The target is an anti-sigma factor antagonist from Rhodospirillales.

Target sequence: MEKRGIQYRLADDGDHLTVALEGRLDFAAERQFQELLADLVVSRKRRVTFDLSGLSHIDSVGLGLLYIAREDLGKVNIALALLRPRETVLRMLELTETTKIFAITR

Starting minibinder: SESDEGESEEERRRREAPENIAILLARQNREEGIISEADEEKIEKAAREGFDNGDLREAFKLLIRFIREGQ

Predicted starting complex, target first:
Amino acid sequence: MEKRGIQYRLADDGDHLTVALEGRLDFAAERQFQELLADLVVSRKRRVTFDLSGLSHIDSVGLGLLYIAREDLGKVNIALALLRPRETVLRMLELTETTKIFAITR
Amino acid sequence: SESDEGESEEERRRREAPENIAILLARQNREEGIISEADEEKIEKAAREGFDNGDLREAFKLLIRFIREGQ
Repeated sequence: MEKRGIQYRLADDGDHLTVALEGRLDFAAERQFQELLADLVVSRKRRVTFDLSGLSHIDSVGLGLLYIAREDLGKVNIALALLRPRETVLRMLELTETTKIFAITR
Repeated sequence: SESDEGESEEERRRREAPENIAILLARQNREEGIISEADEEKIEKAAREGFDNGDLREAFKLLIRFIREGQ
């Protein structure tokens, strides 16, 4: 059985950490994402990018997790950006006007 | 000229959008039967309080919690 929820890979570039998310950002990913976020908050990075190009799905829980991340990282002055949301994920971000809230690179 | 009055309308929309998103998602999930009307009201209250104090974390935490409990 494939691992449910989310997988991620880290690319550490000094002051900038890129987190490549793969799979689904939904309720099954909540625990793993919250653990990742706790690590990001204490990382002492200046910038964090969530690379969404491998993300196949996001729902209301996933959106909530992104907004929690924005709040938590913002409190410790880590700039958060989203990179390359695709297809249905991009459409969900657009429909909820999330593309107007986050720094997004295509 | 009028740009000296502090926050522009675009800046205000960006600041306010997370509150609106929490409320939108709560309504959608209540309409889909995933969360109750009472759950929606709690999320909306948390979103409005969070907007006033500049911290919307609780609204999104409640949204996630109630969706999880409704599944």

Every structure and binding outcome here is a computer prediction, not a lab measurement.

Problem: The starting design is our first template, the design each variant is built on and compared with. Its Arg57 forms a salt bridge with target Asp72 and touches Ile68, while its Phe60 rests on target Gly64, Tyr67 and Ile68. What would you expect Arg57 to Leu plus Phe60 to Arg to do to binding?

Solution: They are predicted to weaken it greatly, leaving no reliable bound structure. Losing a salt bridge and putting a charge on a nonpolar patch could each be costly. The template stays.

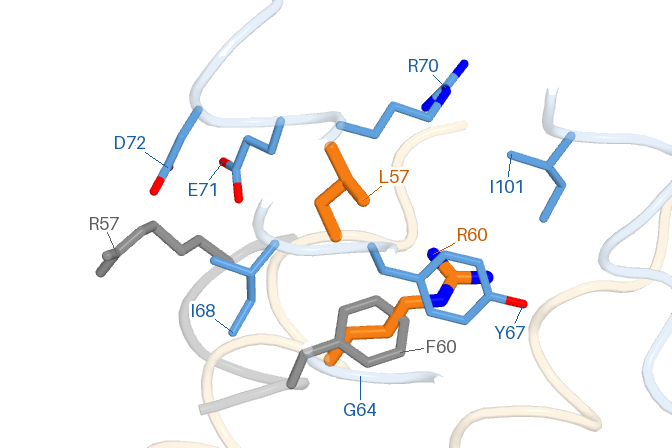
Phe60 to Arg and Arg57 to Leu near target Gly64, Tyr67, Ile68 and Asp72, with old side chains gray, new ones orange and target residues blue. Each close-up shows one of several predicted models, with close polar atoms joined by dashes; the text counts only contacts that most of the models share.

Problem: Binder Glu19, in helix 1, makes no lasting contact with the target. Is it true that the Glu19 to Met variant binds more poorly?

Solution: No, it is predicted to bind more strongly and becomes the template. Met19 makes no lasting contact either, so the interface doesn't explain the gain.

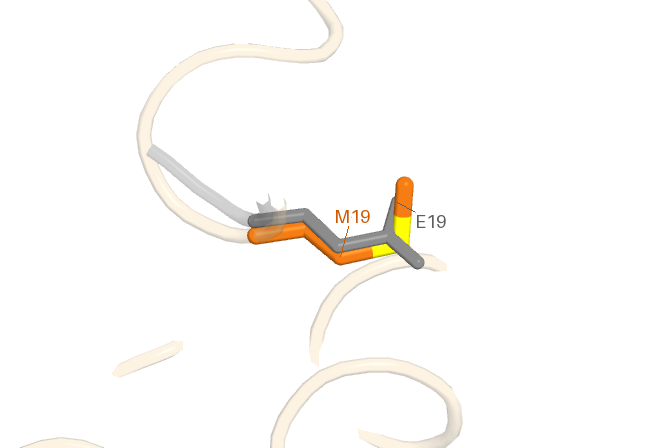
Glu19 to Met, with no target residue near enough to draw.

Problem: Binder Arg13 grazes target Ile101, and binder Ile67, in helix 3, sits against target Val61. How does binding shift, if at all, with Arg13 to Tyr and Ile67 to Ala?

Solution: Predicted binding drops sharply, so the template stays. Tyr13 hydrogen-bonds to target Glu97 and leans on Lys100, but Ala67 hardly reaches Val61. The lost nonpolar contact may outweigh the additions.

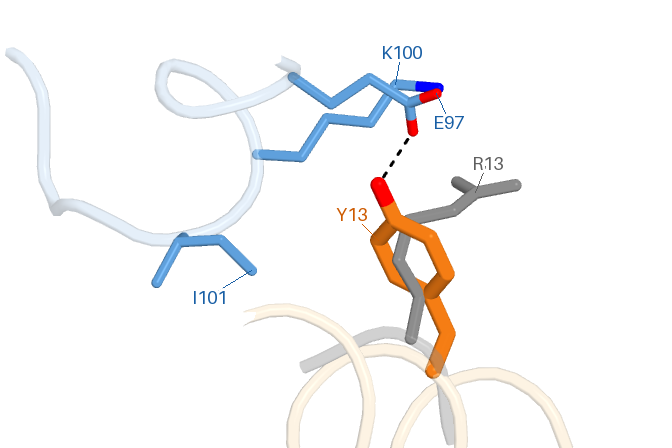
Arg13 to Tyr beside target Glu97, Lys100 and Ile101.

Problem: Binder Arg14 brushes target Arg70, Lys100 and Ile101. What should Arg14 to Lys do?

Solution: Probably nothing: predicted binding is similar, and the template stays. Lys14 brushes only target Lys100, but it keeps the charge, and the lost contacts were faint.

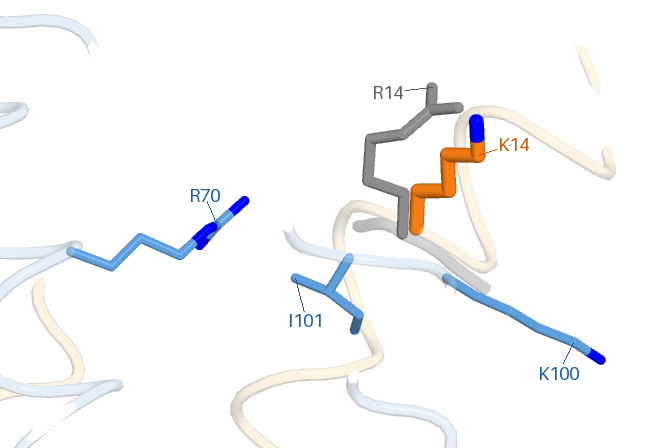
Arg14 to Lys near target Arg70, Lys100 and Ile101.

Problem: Binder Asn29 hydrogen-bonds to target Ser60, binder Leu56 lies against target Glu71, and binder Lys61 skims target Ile68. Does combining Asn29 to Tyr, Leu56 to Gln and Lys61 to Arg weaken binding?

Solution: Yes, the prediction is far worse, with no dependable complex, and the template stays. Bulky tyrosine may not fit where asparagine made its hydrogen bond, but the three mutations can't be separated.

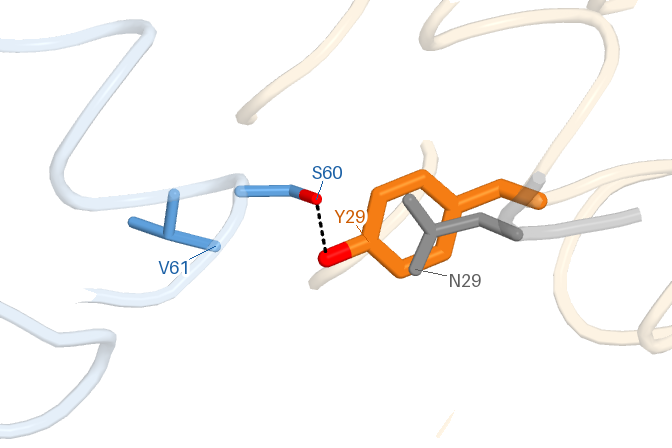
Asn29 to Tyr beside target Ser60 and Val61.

Problem: Binder Ala17 touches target Ile101, and binder Arg68 lies on target Phe27. Which way, if either, does binding move with Ala17 to Tyr and Arg68 to Phe?

Solution: It moves down in the prediction, so the template stays. Tyr17 spreads across target Glu97, Lys100 and Ile101, and Phe68 still meets Phe27. The contacts don't explain the loss, though phenylalanine cannot pair with nearby target Glu30 as arginine can.

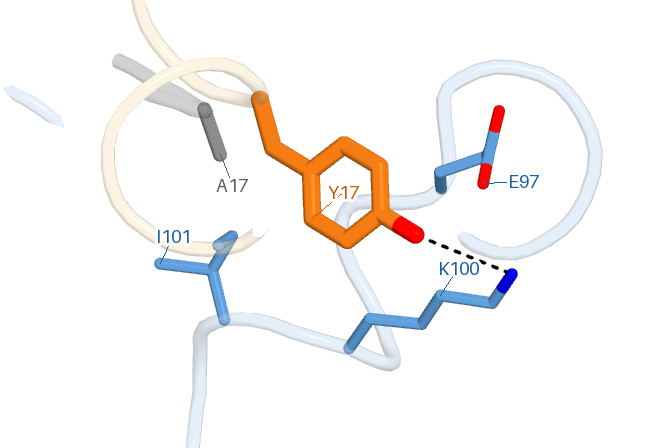
Ala17 to Tyr against target Glu97, Lys100 and Ile101.

Problem: Binder Leu25 nestles against target Leu63, and binder Arg68 still lies on target Phe27. What do you expect from Leu25 to Ile with Arg68 to Lys?

Solution: Predicted binding is much weaker, and the template stays. Ile25 touches target Ser60 and Leu63, while Lys68 keeps Phe27 and forms a salt bridge with Glu30. Nothing obvious is lost, but isoleucine branches close to the backbone and may sit less comfortably in the helix.

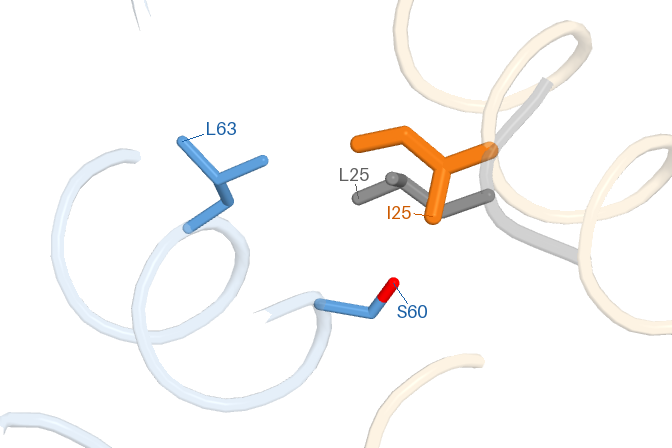
Leu25 to Ile beside target Ser60 and Leu63.

Problem: Binder Asn53, in helix 2, has no regular target partner. In the following loop, Asp55 forms a salt bridge with target Lys75 but sits near like-charged Glu71. Would a colleague be right that Asn53 to Arg with Asp55 to Ser binds more poorly?

Solution: No, this variant is predicted to bind more strongly and becomes the template. Ser55 hydrogen-bonds to target Glu71, as does the binder backbone at Leu56 and Arg57. Relief of charge repulsion may help, though Arg53, still without a partner, could also contribute.

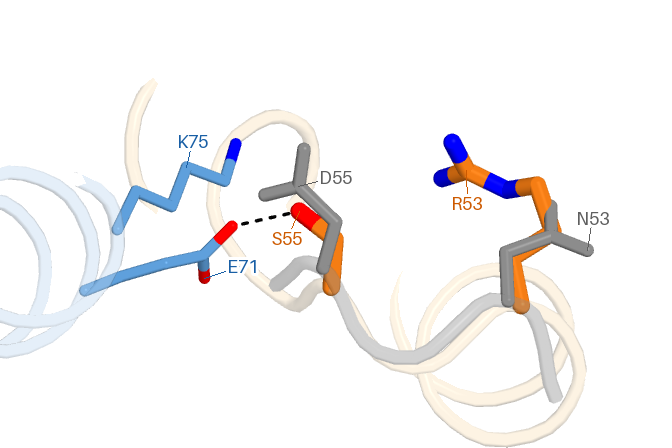
Asp55 to Ser and Asn53 to Arg, with target Glu71 and Lys75.

Problem: Binder Ala17 touches target Ile101, binder Pro18 rests on target Tyr67, and binder Lys61 skims target Ile68. How does binding respond to Ala17 to Leu, Pro18 to Thr and Lys61 to Ala?

Solution: The prediction improves, and all three enter the template. Leu17 covers target Glu97, Lys100 and Ile101, while Thr18 and Ala61 keep their predecessors' contacts. Binder Leu25 loses touch with target Ser60. Leucine's extra nonpolar surface may help, but Tyr17 reached the same residues in a weaker variant, so coverage alone is no guarantee.

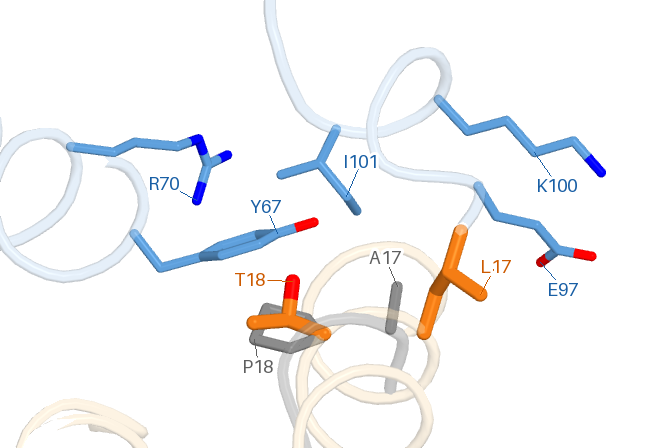
Ala17 to Leu and Pro18 to Thr near target Tyr67, Glu97, Lys100 and Ile101.

Problem: Binder Leu17 now spans those three target residues, binder Arg57 pairs with target Asp72, and binder Ala61 skims target Ile68. What should Leu17 to Ile, Arg57 to Met and Ala61 to Gly do?

Solution: They are predicted to weaken binding severely, so the template stays. Ile17 reaches only target Ile101. Met57 lies along target Ile68, Glu71 and Asp72 but cannot form the salt bridge. Gly61 still skims Ile68, though glycine tends to loosen helices. Any of these could matter.

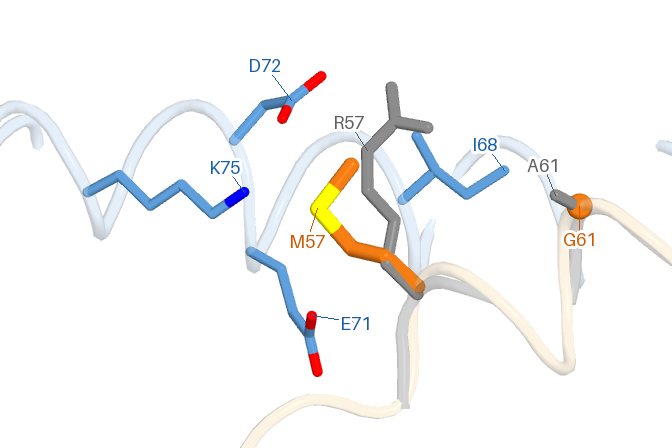
Arg57 to Met and Ala61 to Gly near target Ile68, Glu71 and Asp72.

Problem: Binder Arg13 has no consistent target contact in this template, and binder Ala61 just reaches target Ile68. Is binding poorer with Arg13 to Ala and Ala61 to Lys?

Solution: No, predicted binding is comparable, and the template stays. Ala13 and Lys61 remain just as peripheral, which probably explains the tolerance.

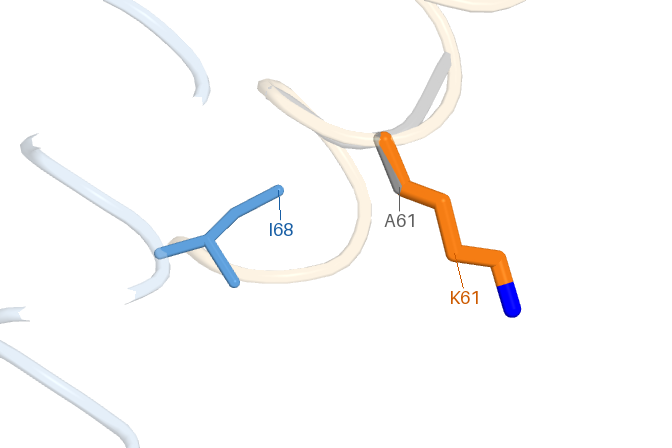
Ala61 to Lys beside target Ile68.

Problem: Binder Leu25 meets target Leu63, and binder Arg57 holds target Ile68, Glu71 and Asp72. How does binding shift with Leu25 to Asn and Arg57 to Asp?

Solution: It falls steeply in the prediction, and no convincing complex emerges. The template stays. Asparagine is a polar partner for a greasy leucine, and aspartate would face two acidic target residues, so both mutations are suspects.

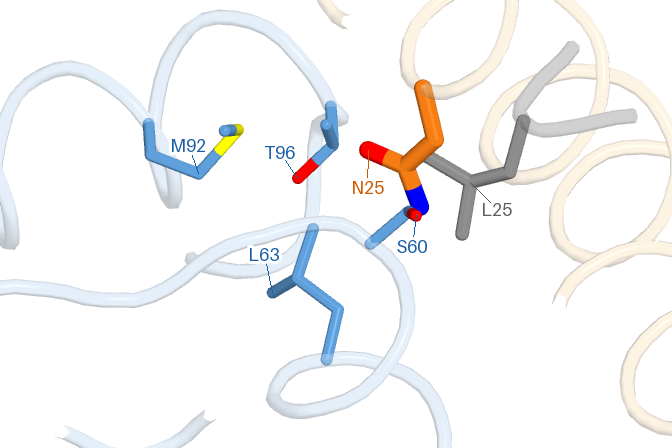
Leu25 to Asn near target Ser60, Leu63, Met92 and Thr96.

Problem: Binder Phe60 lies over target Gly64, Tyr67 and Ile68. What would you expect from Phe60 to Thr?

Solution: Predicted binding is far weaker, with no trustworthy bound arrangement, and the template stays. This time position 60 alone is responsible. Glycine has no side chain, so target Gly64 probably leaves a hollow that a flat ring fills and small, polar threonine cannot.

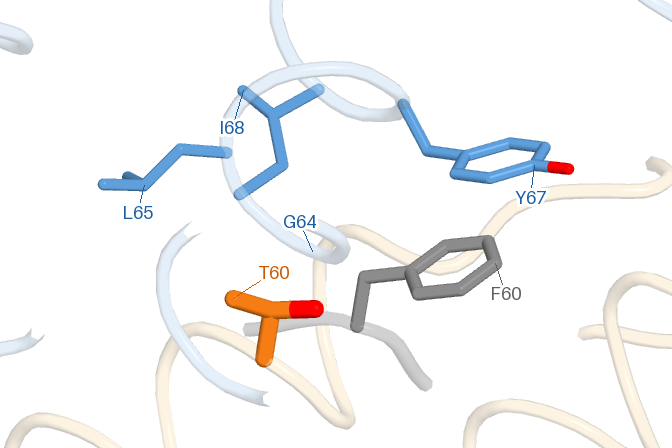
Phe60 to Thr near target Gly64, Leu65, Tyr67 and Ile68.

Problem: Binder Ser55 hydrogen-bonds to target Glu71. Is it true that Ser55 to Asp, restoring the original residue, binds more poorly?

Solution: No, the prediction is about level, and the template stays. Asp55 regains its salt bridge with target Lys75 but sits near Glu71 again, and the neighboring backbone hydrogen bonds vanish. The two arrangements seem to trade evenly, which cautions against crediting serine alone for the earlier gain.

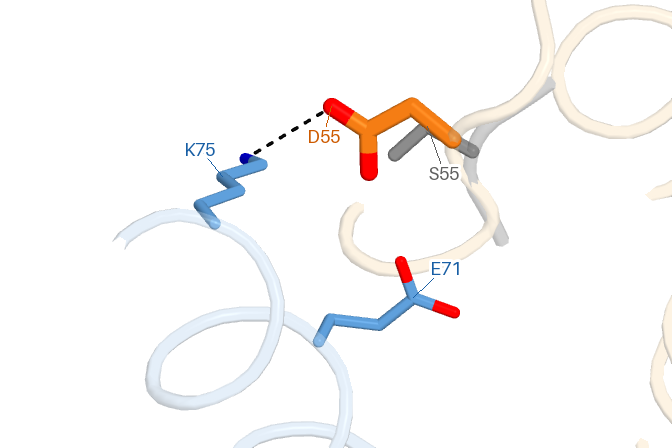
Ser55 to Asp with target Glu71 and Lys75.

Problem: Binder Leu56 hydrogen-bonds to target Glu71 through its backbone. Does Leu56 to Ile move binding up, down or neither?

Solution: Neither, by prediction, so the template stays. Ile56 only grazes target Glu71, and binder Arg57 swaps its own backbone bond to Glu71 for a packing contact. Again, those bonds look dispensable.

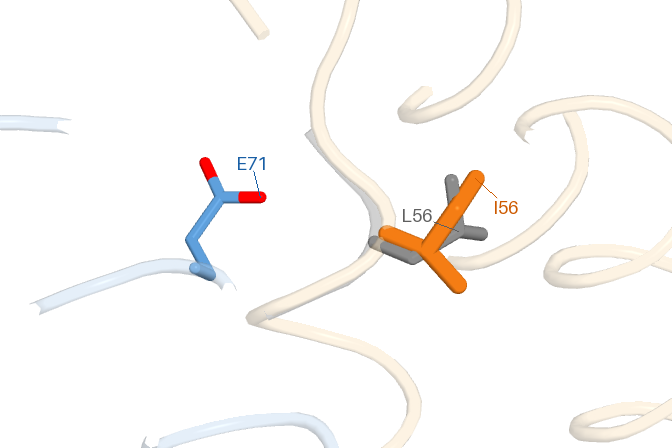
Leu56 to Ile beside target Glu71.

Problem: Binder Ala61 skims target Ile68, binder Arg68 now forms a salt bridge with target Glu30, and binder Gly70 has no lasting partner. What should Ala61 to Arg, Arg68 to Lys and Gly70 to Ser do?

Solution: Predicted binding hardly changes, and the template stays. Lys68 preserves the salt bridge, while Arg61 and Ser70 stay marginal. This points to Leu25 to Ile as the likelier problem in the earlier Lys68 variant, although the template has changed since.

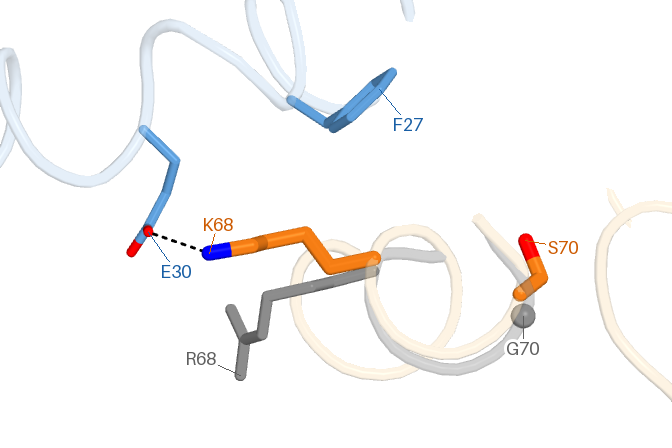
Arg68 to Lys and Gly70 to Ser, with target Phe27 and Glu30.

Problem: Binder Arg14 touches target Ile101 near like-charged Arg70, and binder Leu56 bonds to target Glu71 through its backbone. Binder Ile64 fits among target Glu30, Val61, Gly64 and Leu65. Do Arg14 to Met, Leu56 to Gln and Ile64 to Thr together bind more poorly?

Solution: Yes, much more poorly in the prediction, so the template stays. Met14 keeps target Ile101 and Gln56 keeps the backbone bond, but Thr64 loses target Gly64 and Leu65. An underfilled nonpolar site is a plausible cause, though Gln56 has now appeared in two much weaker variants.

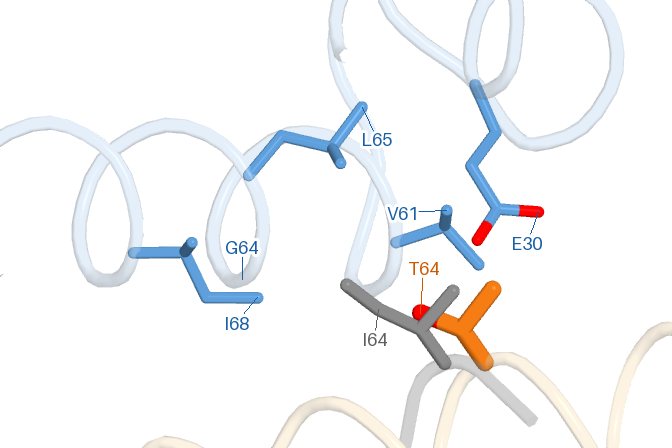
Ile64 to Thr among target Glu30, Val61, Gly64 and Leu65.

Problem: Binder Ile21 sits against target Tyr67 and Glu97. How does binding shift, if at all, with Ile21 to Phe?

Solution: It is predicted to shift downward, and the template stays. Phe21 meets target Leu63 and Thr96 instead, and binder Leu17 loses Glu97. The ring seems too large for isoleucine's place.

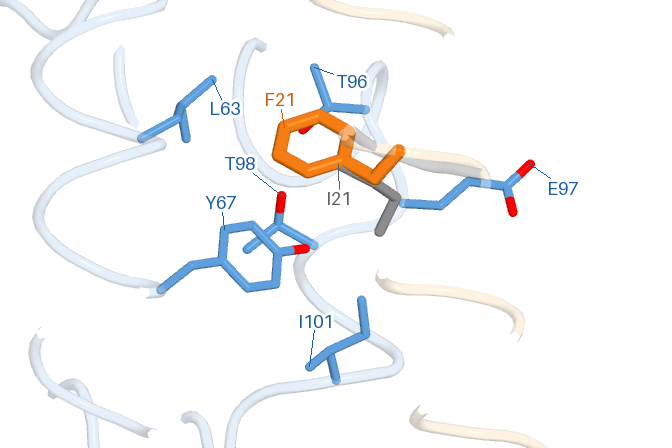
Ile21 to Phe near target Leu63, Tyr67, Thr96 and Glu97.

The best design is the last template, which carries Ala17 to Leu, Pro18 to Thr, Glu19 to Met, Asn53 to Arg, Asp55 to Ser and Lys61 to Ala. It is predicted to bind far better than the start, with a confidently modelled interface.

Final sequence: SESDEGESEEERRRRELTMNIAILLARQNREEGIISEADEEKIEKAAREGFDRGSLREAFALLIRFIREGQ

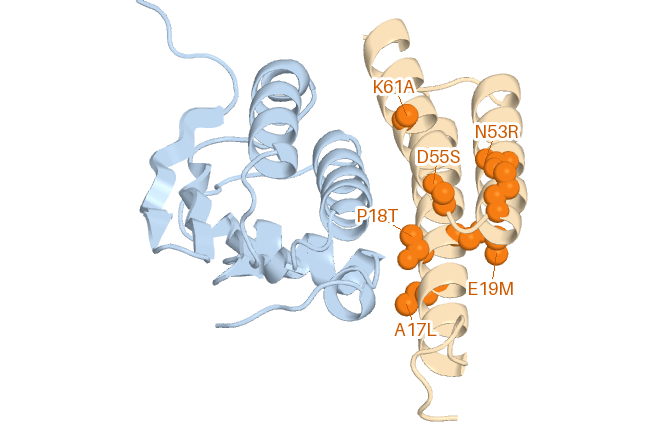
The final complex, with the target pale blue, the binder pale orange and side chains that differ from the start as orange spheres.

For this target, the predictions favor a nonpolar center supplied by two binder helices. Helix 3 lays Phe60 over target Gly64, Tyr67 and Ile68, with Ile64 and Ile67 around target Val61. Helix 1 places Leu17 on target Ile101, Ile21 on Tyr67 and Leu25 on Leu63. Single mutations support Phe60 and Ile21, while the case for the others rests on combined changes.

At the edges, they favor binder Arg57 facing target Asp72, arginine or lysine at binder position 68 facing target Glu30, and binder Asn29 bonding to target Ser60. Binder position 55 accepts serine or aspartate, position 56 leucine or isoleucine, and position 61 small or long basic side chains. Met19 is favored without any direct contact. The predictions argue against shrinking the central side chains or making them polar, crowding position 21 with a ring, and removing the positive charge at 57.